# Reading an antibody interface with an ABM domain protein

The surface this antibody fragment covers combines helices, strands and loops, offering nonpolar side chains, exposed backbone and a few charges. It belongs to an ABM domain-containing protein from Rhodobacterales.

Target sequence: MSKHVAEIVTFKLADGVSPADFTALMQRTEGFVRAQDGFVTRQLSQSEDGSWTDYVVWKDMATAQKVAQEFMQQDFTPEVMAAIAPDSASMRHEEVLWQMAP

Starting binder: VH: EVQLQQSGAELVKPGASVKISCKASGYTFTNYVANWVKQSRGKSLEWIGYIDLIFGLTNYNQRFKGKATLTVDKSSSTAYIQLNSLTSEDSAVYYCARGDFVRGILLAYWGQGTSVTVSS VL: DIVMTQTTSSLSASLGDRVTISCRASQDIRNGLNWYQQKPDGTVKLLLYYSNKLYSGVPSRFSGSGSGTDYSLTISNLEPEDIATYYCQQSYSPPTTFGGGTKLEIK

Binder residues are marked HC (heavy chain) or LC (light chain) and numbered sequentially along each chain, while unmarked residues belong to the target. Every structure and outcome here is computed by a prediction model, with no experiment to confirm it. Each trial modifies the running best, initially the starting binder, and is compared with it.

## Trial 1

HC Asp100, in CDR-H3, hydrogen-bonds to the backbone of target Asp87, despite their like charges. What happens with tyrosine in its place?

Result: The design ranks far lower and is dropped. The model cannot place it with confidence, so the reason is uncertain, but a bulky ring may not fit where the short aspartate reaches the backbone.

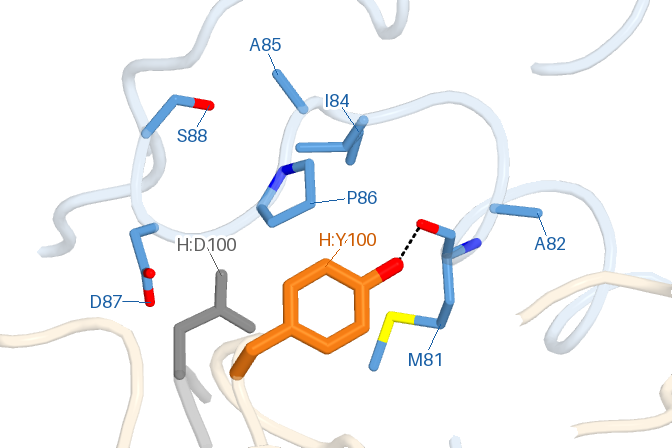
Tyrosine in place of HC Asp100 near target Pro86 and Asp87, with the old side chain gray, the new one orange and target residues blue. These views use one predicted model apiece and draw its polar contacts as dashes; the discussion ignores those that don't recur across predictions.

## Trial 2

LC Tyr92, in CDR-L3, rests against target Pro78. How does threonine in its place fare?

Result: The prediction is about level, and tyrosine stays. Threonine makes no lasting contact, which suggests that the packing on Pro78 contributes little.

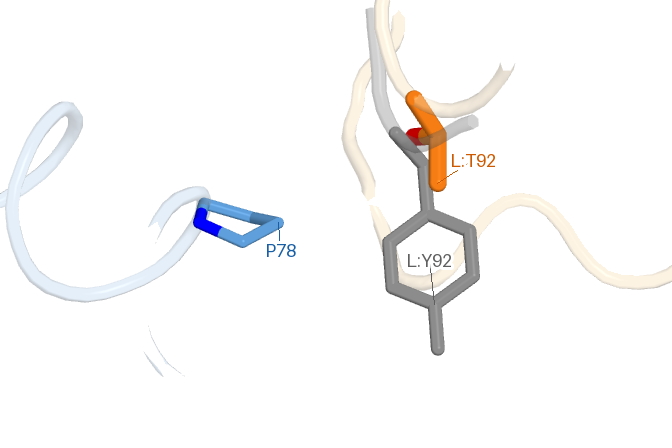
Threonine in place of LC Tyr92, with target Pro78.

## Trial 3

HC Phe55, in CDR-H2, lies against target Met61, Ala64, Gln65, Ala68 and His93, while LC Pro94, in CDR-L3, has no steady contact. What follows from leucine in place of HC Phe55 and isoleucine in place of LC Pro94?

Result: The pair comes out ahead in the prediction and becomes the running best. HC Leu55 packs against Met91, and its backbone hydrogen-bonds to Gln65, while LC Ile94 stays off the target. Elsewhere, LC Arg30 nears the like-charged Arg28, and HC Asn31 loses its bond to the Met91 backbone. Leucine may seat the loop better, but neither mutation is tested alone.

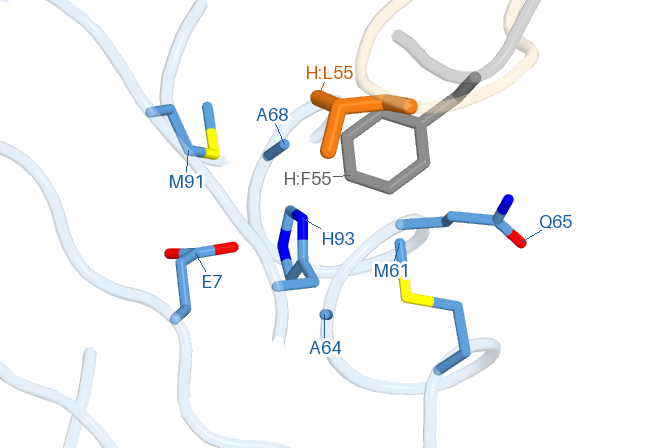
Leucine in place of HC Phe55, with target Met61, Gln65, Ala68, Met91 and His93.

## Trial 4

HC Arg103, in CDR-H3, hydrogen-bonds to the backbone of target Met81 and Ile84 and leans on Met81 and Pro86. What does histidine in its place do?

Result: Predicted affinity is higher, and the mutation is kept. Histidine preserves those bonds and packs against Met81 and Ile84, while HC Asn31 regains its bond to Met91. A compact ring probably satisfies the same backbone with less flexibility to give up.

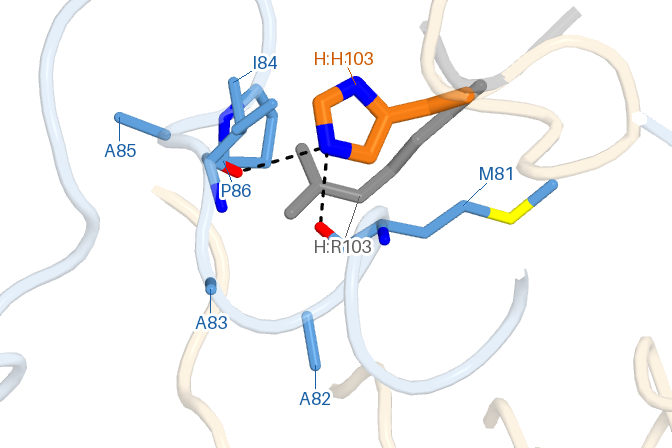
Histidine in place of HC Arg103, with target Met81, Ile84 and Pro86.

## Trial 5

HC Val102, in CDR-H3, nestles against target Ile84 and Ala89. How does the slightly larger isoleucine do in its place?

Result: The ranking hardly moves, so valine remains. Isoleucine touches the same residues, and HC His103 adds contact with Pro86. Valine seems to cover this nonpolar patch adequately.

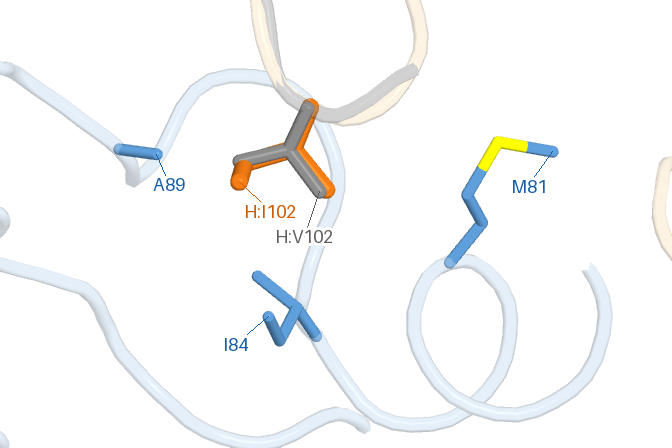
Isoleucine in place of HC Val102, with target Met81, Ile84 and Ala89.

## Trial 6

In CDR-H2, HC Ile54 grazes target Met91 and HC Leu57 touches Gln65. What comes of valine in place of HC Ile54 together with isoleucine in place of HC Leu57?

Result: The designs are roughly tied, and the running best stands. HC Val54 has no steady contact, while HC Ile57 reaches Gln65 and Gln69. The mutations could each be neutral or could offset one another.

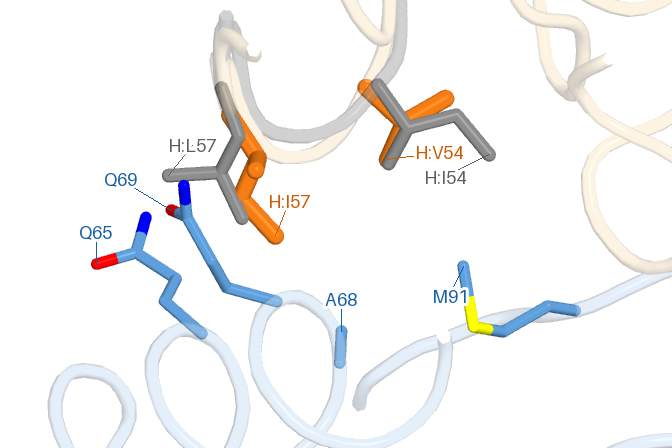
Valine in place of HC Ile54 and isoleucine in place of HC Leu57, with target Gln65, Gln69 and Met91.

## Trial 7

HC Ile54 still only brushes target Met91. What about proline in its place?

Result: This design is inferior by the score and is set aside. Proline packs against Met91, and other contacts form, including a salt bridge from HC Arg98 to Asp87. However, HC Phe101 loses Ala89 and Ser90, and HC Asn31 loses its bond to Met91. Proline's constrained backbone may shift how the neighboring loops sit.

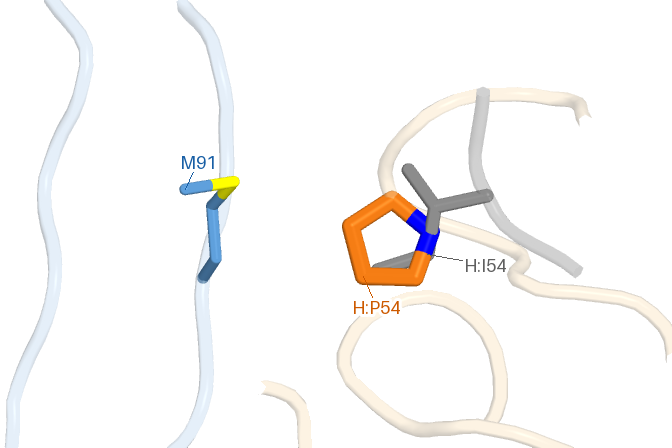
Proline in place of HC Ile54, with target Met91.

## Trial 8

LC Lys53, in CDR-L2, touches target Ala82. Does arginine in its place change the ranking?

Result: Not appreciably, and lysine stays. Arginine keeps the contact and adds a hydrogen bond to the Ala82 backbone. The HC Arg98 salt bridge appears, while HC Tyr109 stops packing on Asp87. The added bond may merely replace one with water.

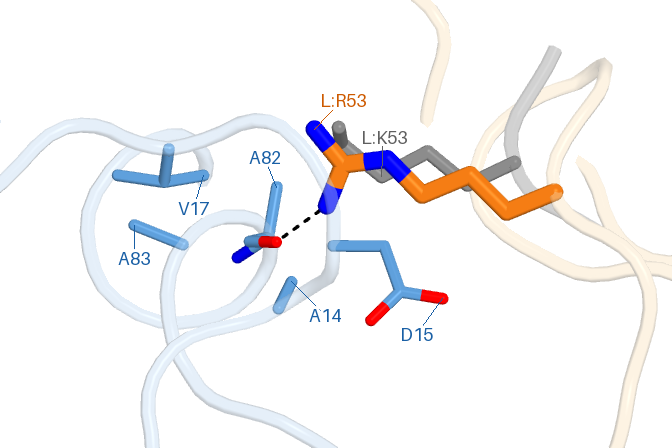
Arginine in place of LC Lys53, with target Asp15 and Ala82.

## Trial 9

In CDR-H3, HC Val102 contacts target Ile84 and Ala89, and HC Tyr109 both packs against and hydrogen-bonds to Asp87. What is the effect of methionine in place of HC Val102 with arginine in place of HC Tyr109?

Result: Predicted affinity is about unchanged, and neither mutation is kept. Methionine holds only Ile84, and arginine finds no steady partner. Unless the effects cancel, the tyrosine's contacts appear dispensable.

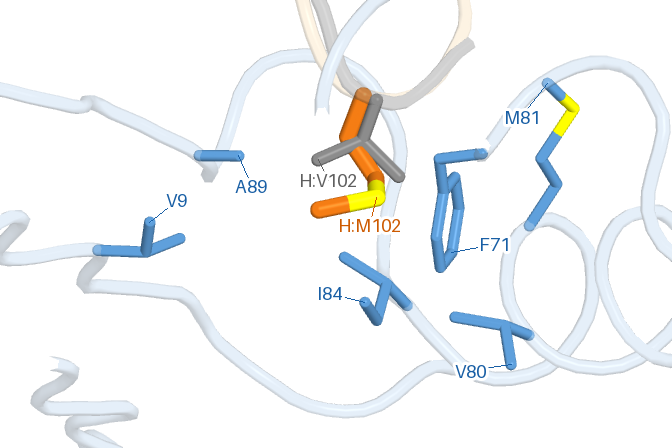
Methionine in place of HC Val102, with target Val9, Met81, Ile84 and Ala89.

## Trial 10

HC Gly56 in CDR-H2, HC Gly104 in CDR-H3 and LC Ser91 in CDR-L3 all lack steady target contacts. What happens with aspartate in place of HC Gly56, proline in place of HC Gly104 and glycine in place of LC Ser91?

Result: The combination ranks higher and becomes the running best. Of the new residues, only HC Pro104 meets the target, at Met72. HC Arg98 forms its salt bridge with Asp87, while HC Asn31 lets go of Ser90 and Met91 and HC Tyr109 stops packing on Asp87. Proline may stiffen the loop while adding nonpolar contact, but the gain cannot be assigned to any one mutation.

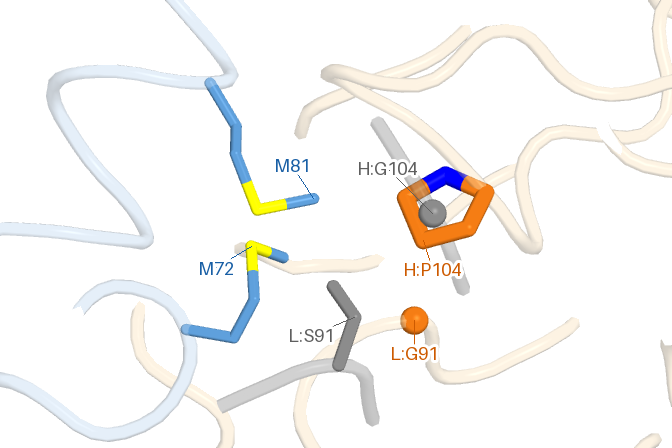
Proline in place of HC Gly104 and glycine in place of LC Ser91, with target Met72 and Met81.

## Trial 11

HC His103 packs against target Met81 and Ile84 and hydrogen-bonds to their backbone. How does isoleucine fare in its place?

Result: It comes out far behind in the prediction, so histidine stays. Only the packing on Met81 survives. Both arginine and histidine can donate hydrogen bonds, whereas isoleucine's side chain cannot, probably leaving the target backbone covered but unsatisfied.

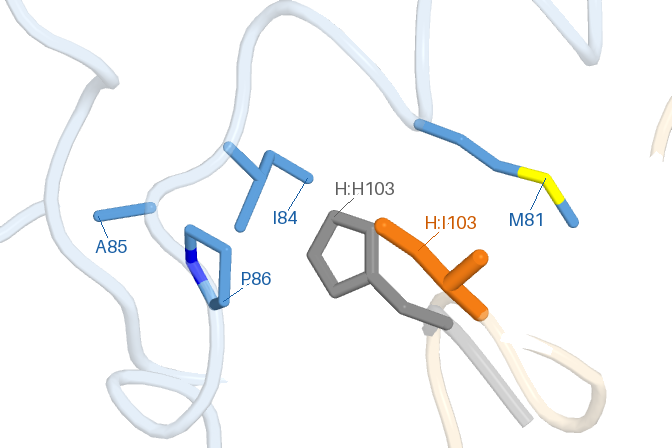
Isoleucine in place of HC His103, with target Met81 and Ile84.

## Trial 12

In CDR-H3, HC Arg98 forms a salt bridge with target Asp87, and HC Asp100 bonds to that residue's backbone. LC Tyr50, in CDR-L2, covers Pro78 and Ala82. What follows from serine in place of HC Arg98, asparagine in place of HC Asp100 and arginine in place of LC Tyr50?

Result: Predicted affinity is lower, and all three are discarded. Serine makes no steady contact, asparagine bonds to the Ala89 backbone instead, and arginine keeps only Ala82. HC Asn31 recovers its contacts, but LC Arg30 loses a bond to the Asp75 backbone. Giving up the polar links to Asp87 is a plausible cause, though no mutation is isolated.

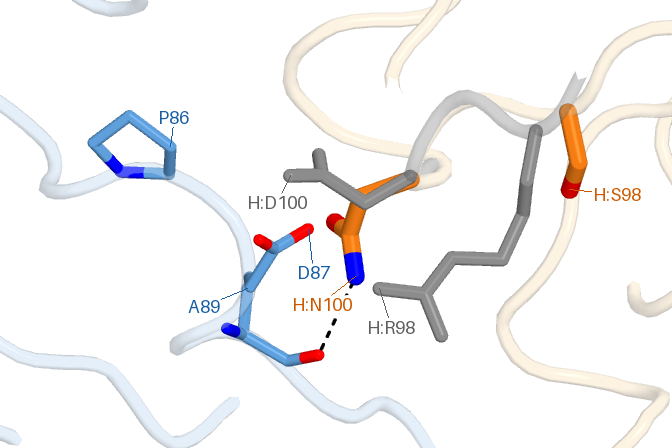
Serine in place of HC Arg98 and asparagine in place of HC Asp100, with target Pro86, Asp87 and Ala89.

## Trial 13

LC Tyr50 spans target Pro78 and Ala82. What does histidine in its place do by itself?

Result: The design ranks about the same, and tyrosine remains. The smaller ring touches only Ala82, again suggesting that contact with Pro78 matters little.

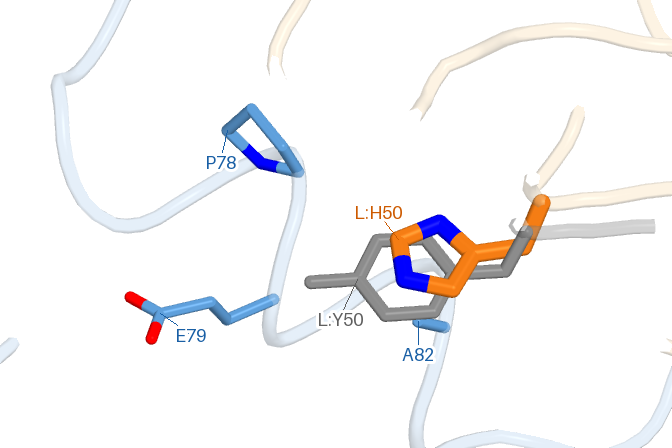
Histidine in place of LC Tyr50, with target Pro78, Glu79 and Ala82.

## Trial 14

LC Tyr92 still lies on target Pro78. How does tryptophan in its place compare?

Result: The score does not separate them, so the running best is unchanged. Tryptophan also lies on Pro78. With threonine equally neutral, this position seems tolerant of size.

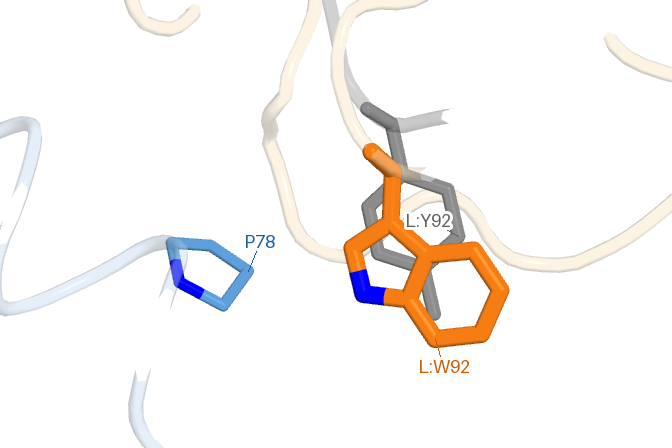
Tryptophan in place of LC Tyr92, with target Pro78.

## Trial 15

HC Ala108, in CDR-H3, only just reaches target Asp87. What happens with tyrosine in its place?

Result: The prediction stays about even, and alanine is retained. Tyrosine packs against Pro86 and Asp87 and bonds to the Asp87 backbone. HC Tyr32 and HC Tyr109 also bond to Asp87, but the HC Arg98 salt bridge disappears. One set of interactions apparently replaces another.

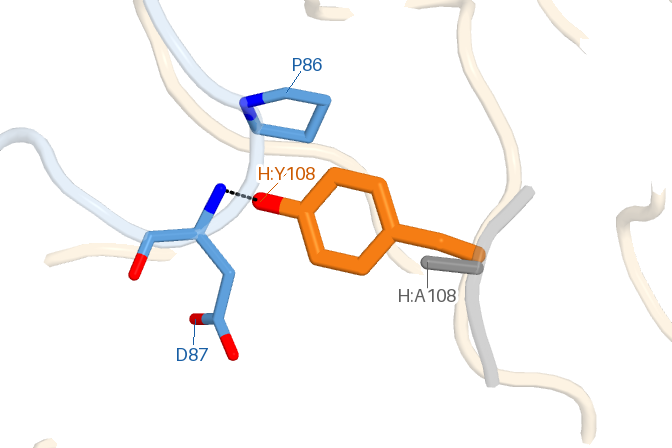
Tyrosine in place of HC Ala108, with target Pro86 and Asp87.

## Trial 16

In the running best, HC Ile54 now packs against target Met91. What does valine in its place do alone?

Result: It is superior by the score and is carried forward. Valine keeps the Met91 contact, and HC Val102 loses Ala89, so the contacts do not explain the gain. The tie in trial 6 involved a second mutation and an earlier design, and either could account for the difference.

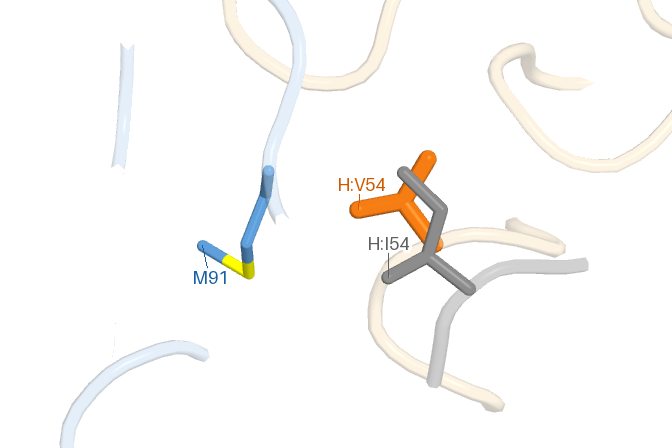
Valine in place of HC Ile54, with target Met91.

## Trial 17

LC Tyr49, a framework residue, sits against target Pro86. How does leucine do in its place?

Result: The design ranks lower, and tyrosine stays. Leucine still touches Pro86, but LC Lys53 loses Ala82. A flat aromatic face probably suits the proline ring better and may also support nearby CDR-L2.

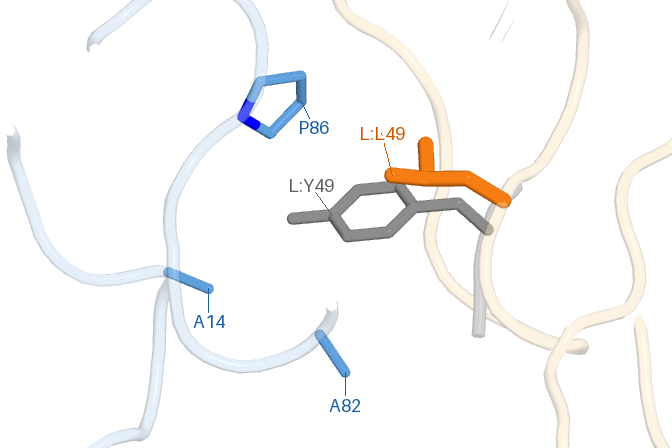
Leucine in place of LC Tyr49, with target Ala14, Ala82 and Pro86.

## Trial 18

HC Leu57 contacts target Gln69, and HC Ala108 grazes Asp87. What comes of isoleucine in place of HC Leu57 with arginine in place of HC Ala108?

Result: The pair comes out behind in the prediction and is dropped. Isoleucine keeps Gln69, and arginine packs against Asp87 and forms a salt bridge with it. These contacts do not explain the loss, and either mutation could be responsible.

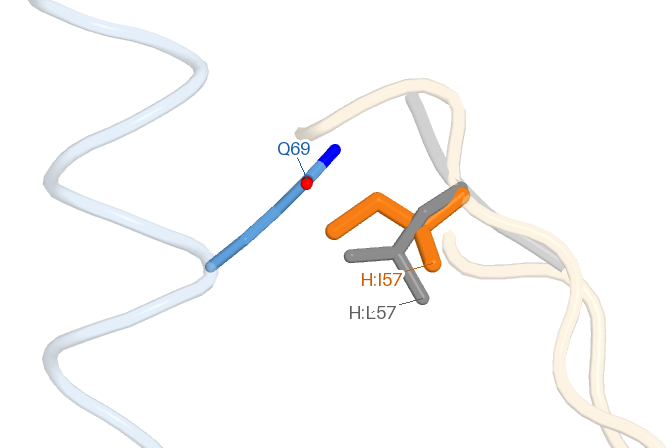
Isoleucine in place of HC Leu57, with target Gln69.

## The best design

The design from trial 16 is the best overall, ranking far higher than the start, with a confidently predicted interface. Its new residues are HC Val54, Leu55, Asp56, His103 and Pro104, and LC Gly91 and Ile94.

Final binder: VH: EVQLQQSGAELVKPGASVKISCKASGYTFTNYVANWVKQSRGKSLEWIGYIDLVLDLTNYNQRFKGKATLTVDKSSSTAYIQLNSLTSEDSAVYYCARGDFVHPILLAYWGQGTSVTVSS VL: DIVMTQTTSSLSASLGDRVTISCRASQDIRNGLNWYQQKPDGTVKLLLYYSNKLYSGVPSRFSGSGSGTDYSLTISNLEPEDIATYYCQQGYSIPTTFGGGTKLEIK

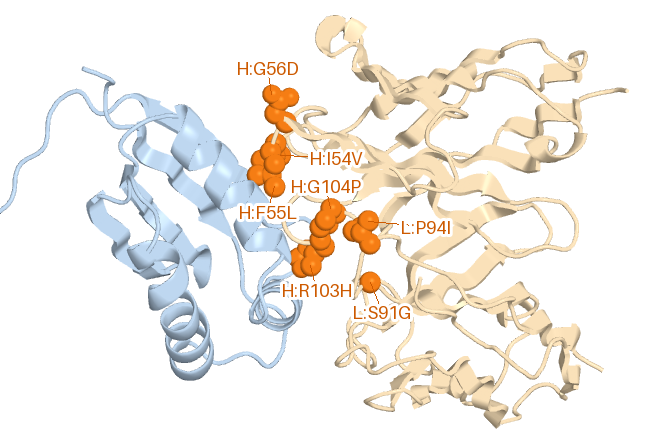
The whole final complex, with the target pale blue, the binder pale orange and the side chains that differ from the start as orange spheres.

## What this target wants from a binder

The predictions favor a CDR-H3 that meets exposed target backbone with compact polar side chains: HC His103 at Met81 and Ile84, and HC Asp100 at Asp87, where HC Arg98 adds a salt bridge. Nonpolar packing surrounds these bonds. HC Phe101, never varied, covers Val9 and Ala89 through Met91, HC Val102 meets Met81 and Ile84, and HC Pro104 touches Met72.

On the flanks, the predictions favor an aromatic LC Tyr49 against Pro86 and modest aliphatic side chains at HC 54 and 55 against Met91. HC Leu55 and HC Pro104, however, are supported only as parts of combined changes.

The changes to avoid, by these predictions, are a bulky ring at HC 100, a purely nonpolar side chain at HC 103, proline at HC 54 and leucine at LC 49. Extra bulk at HC 102 or LC 92 and added bonds from LC 53 or HC 108 bring no predicted gain in the designs tried.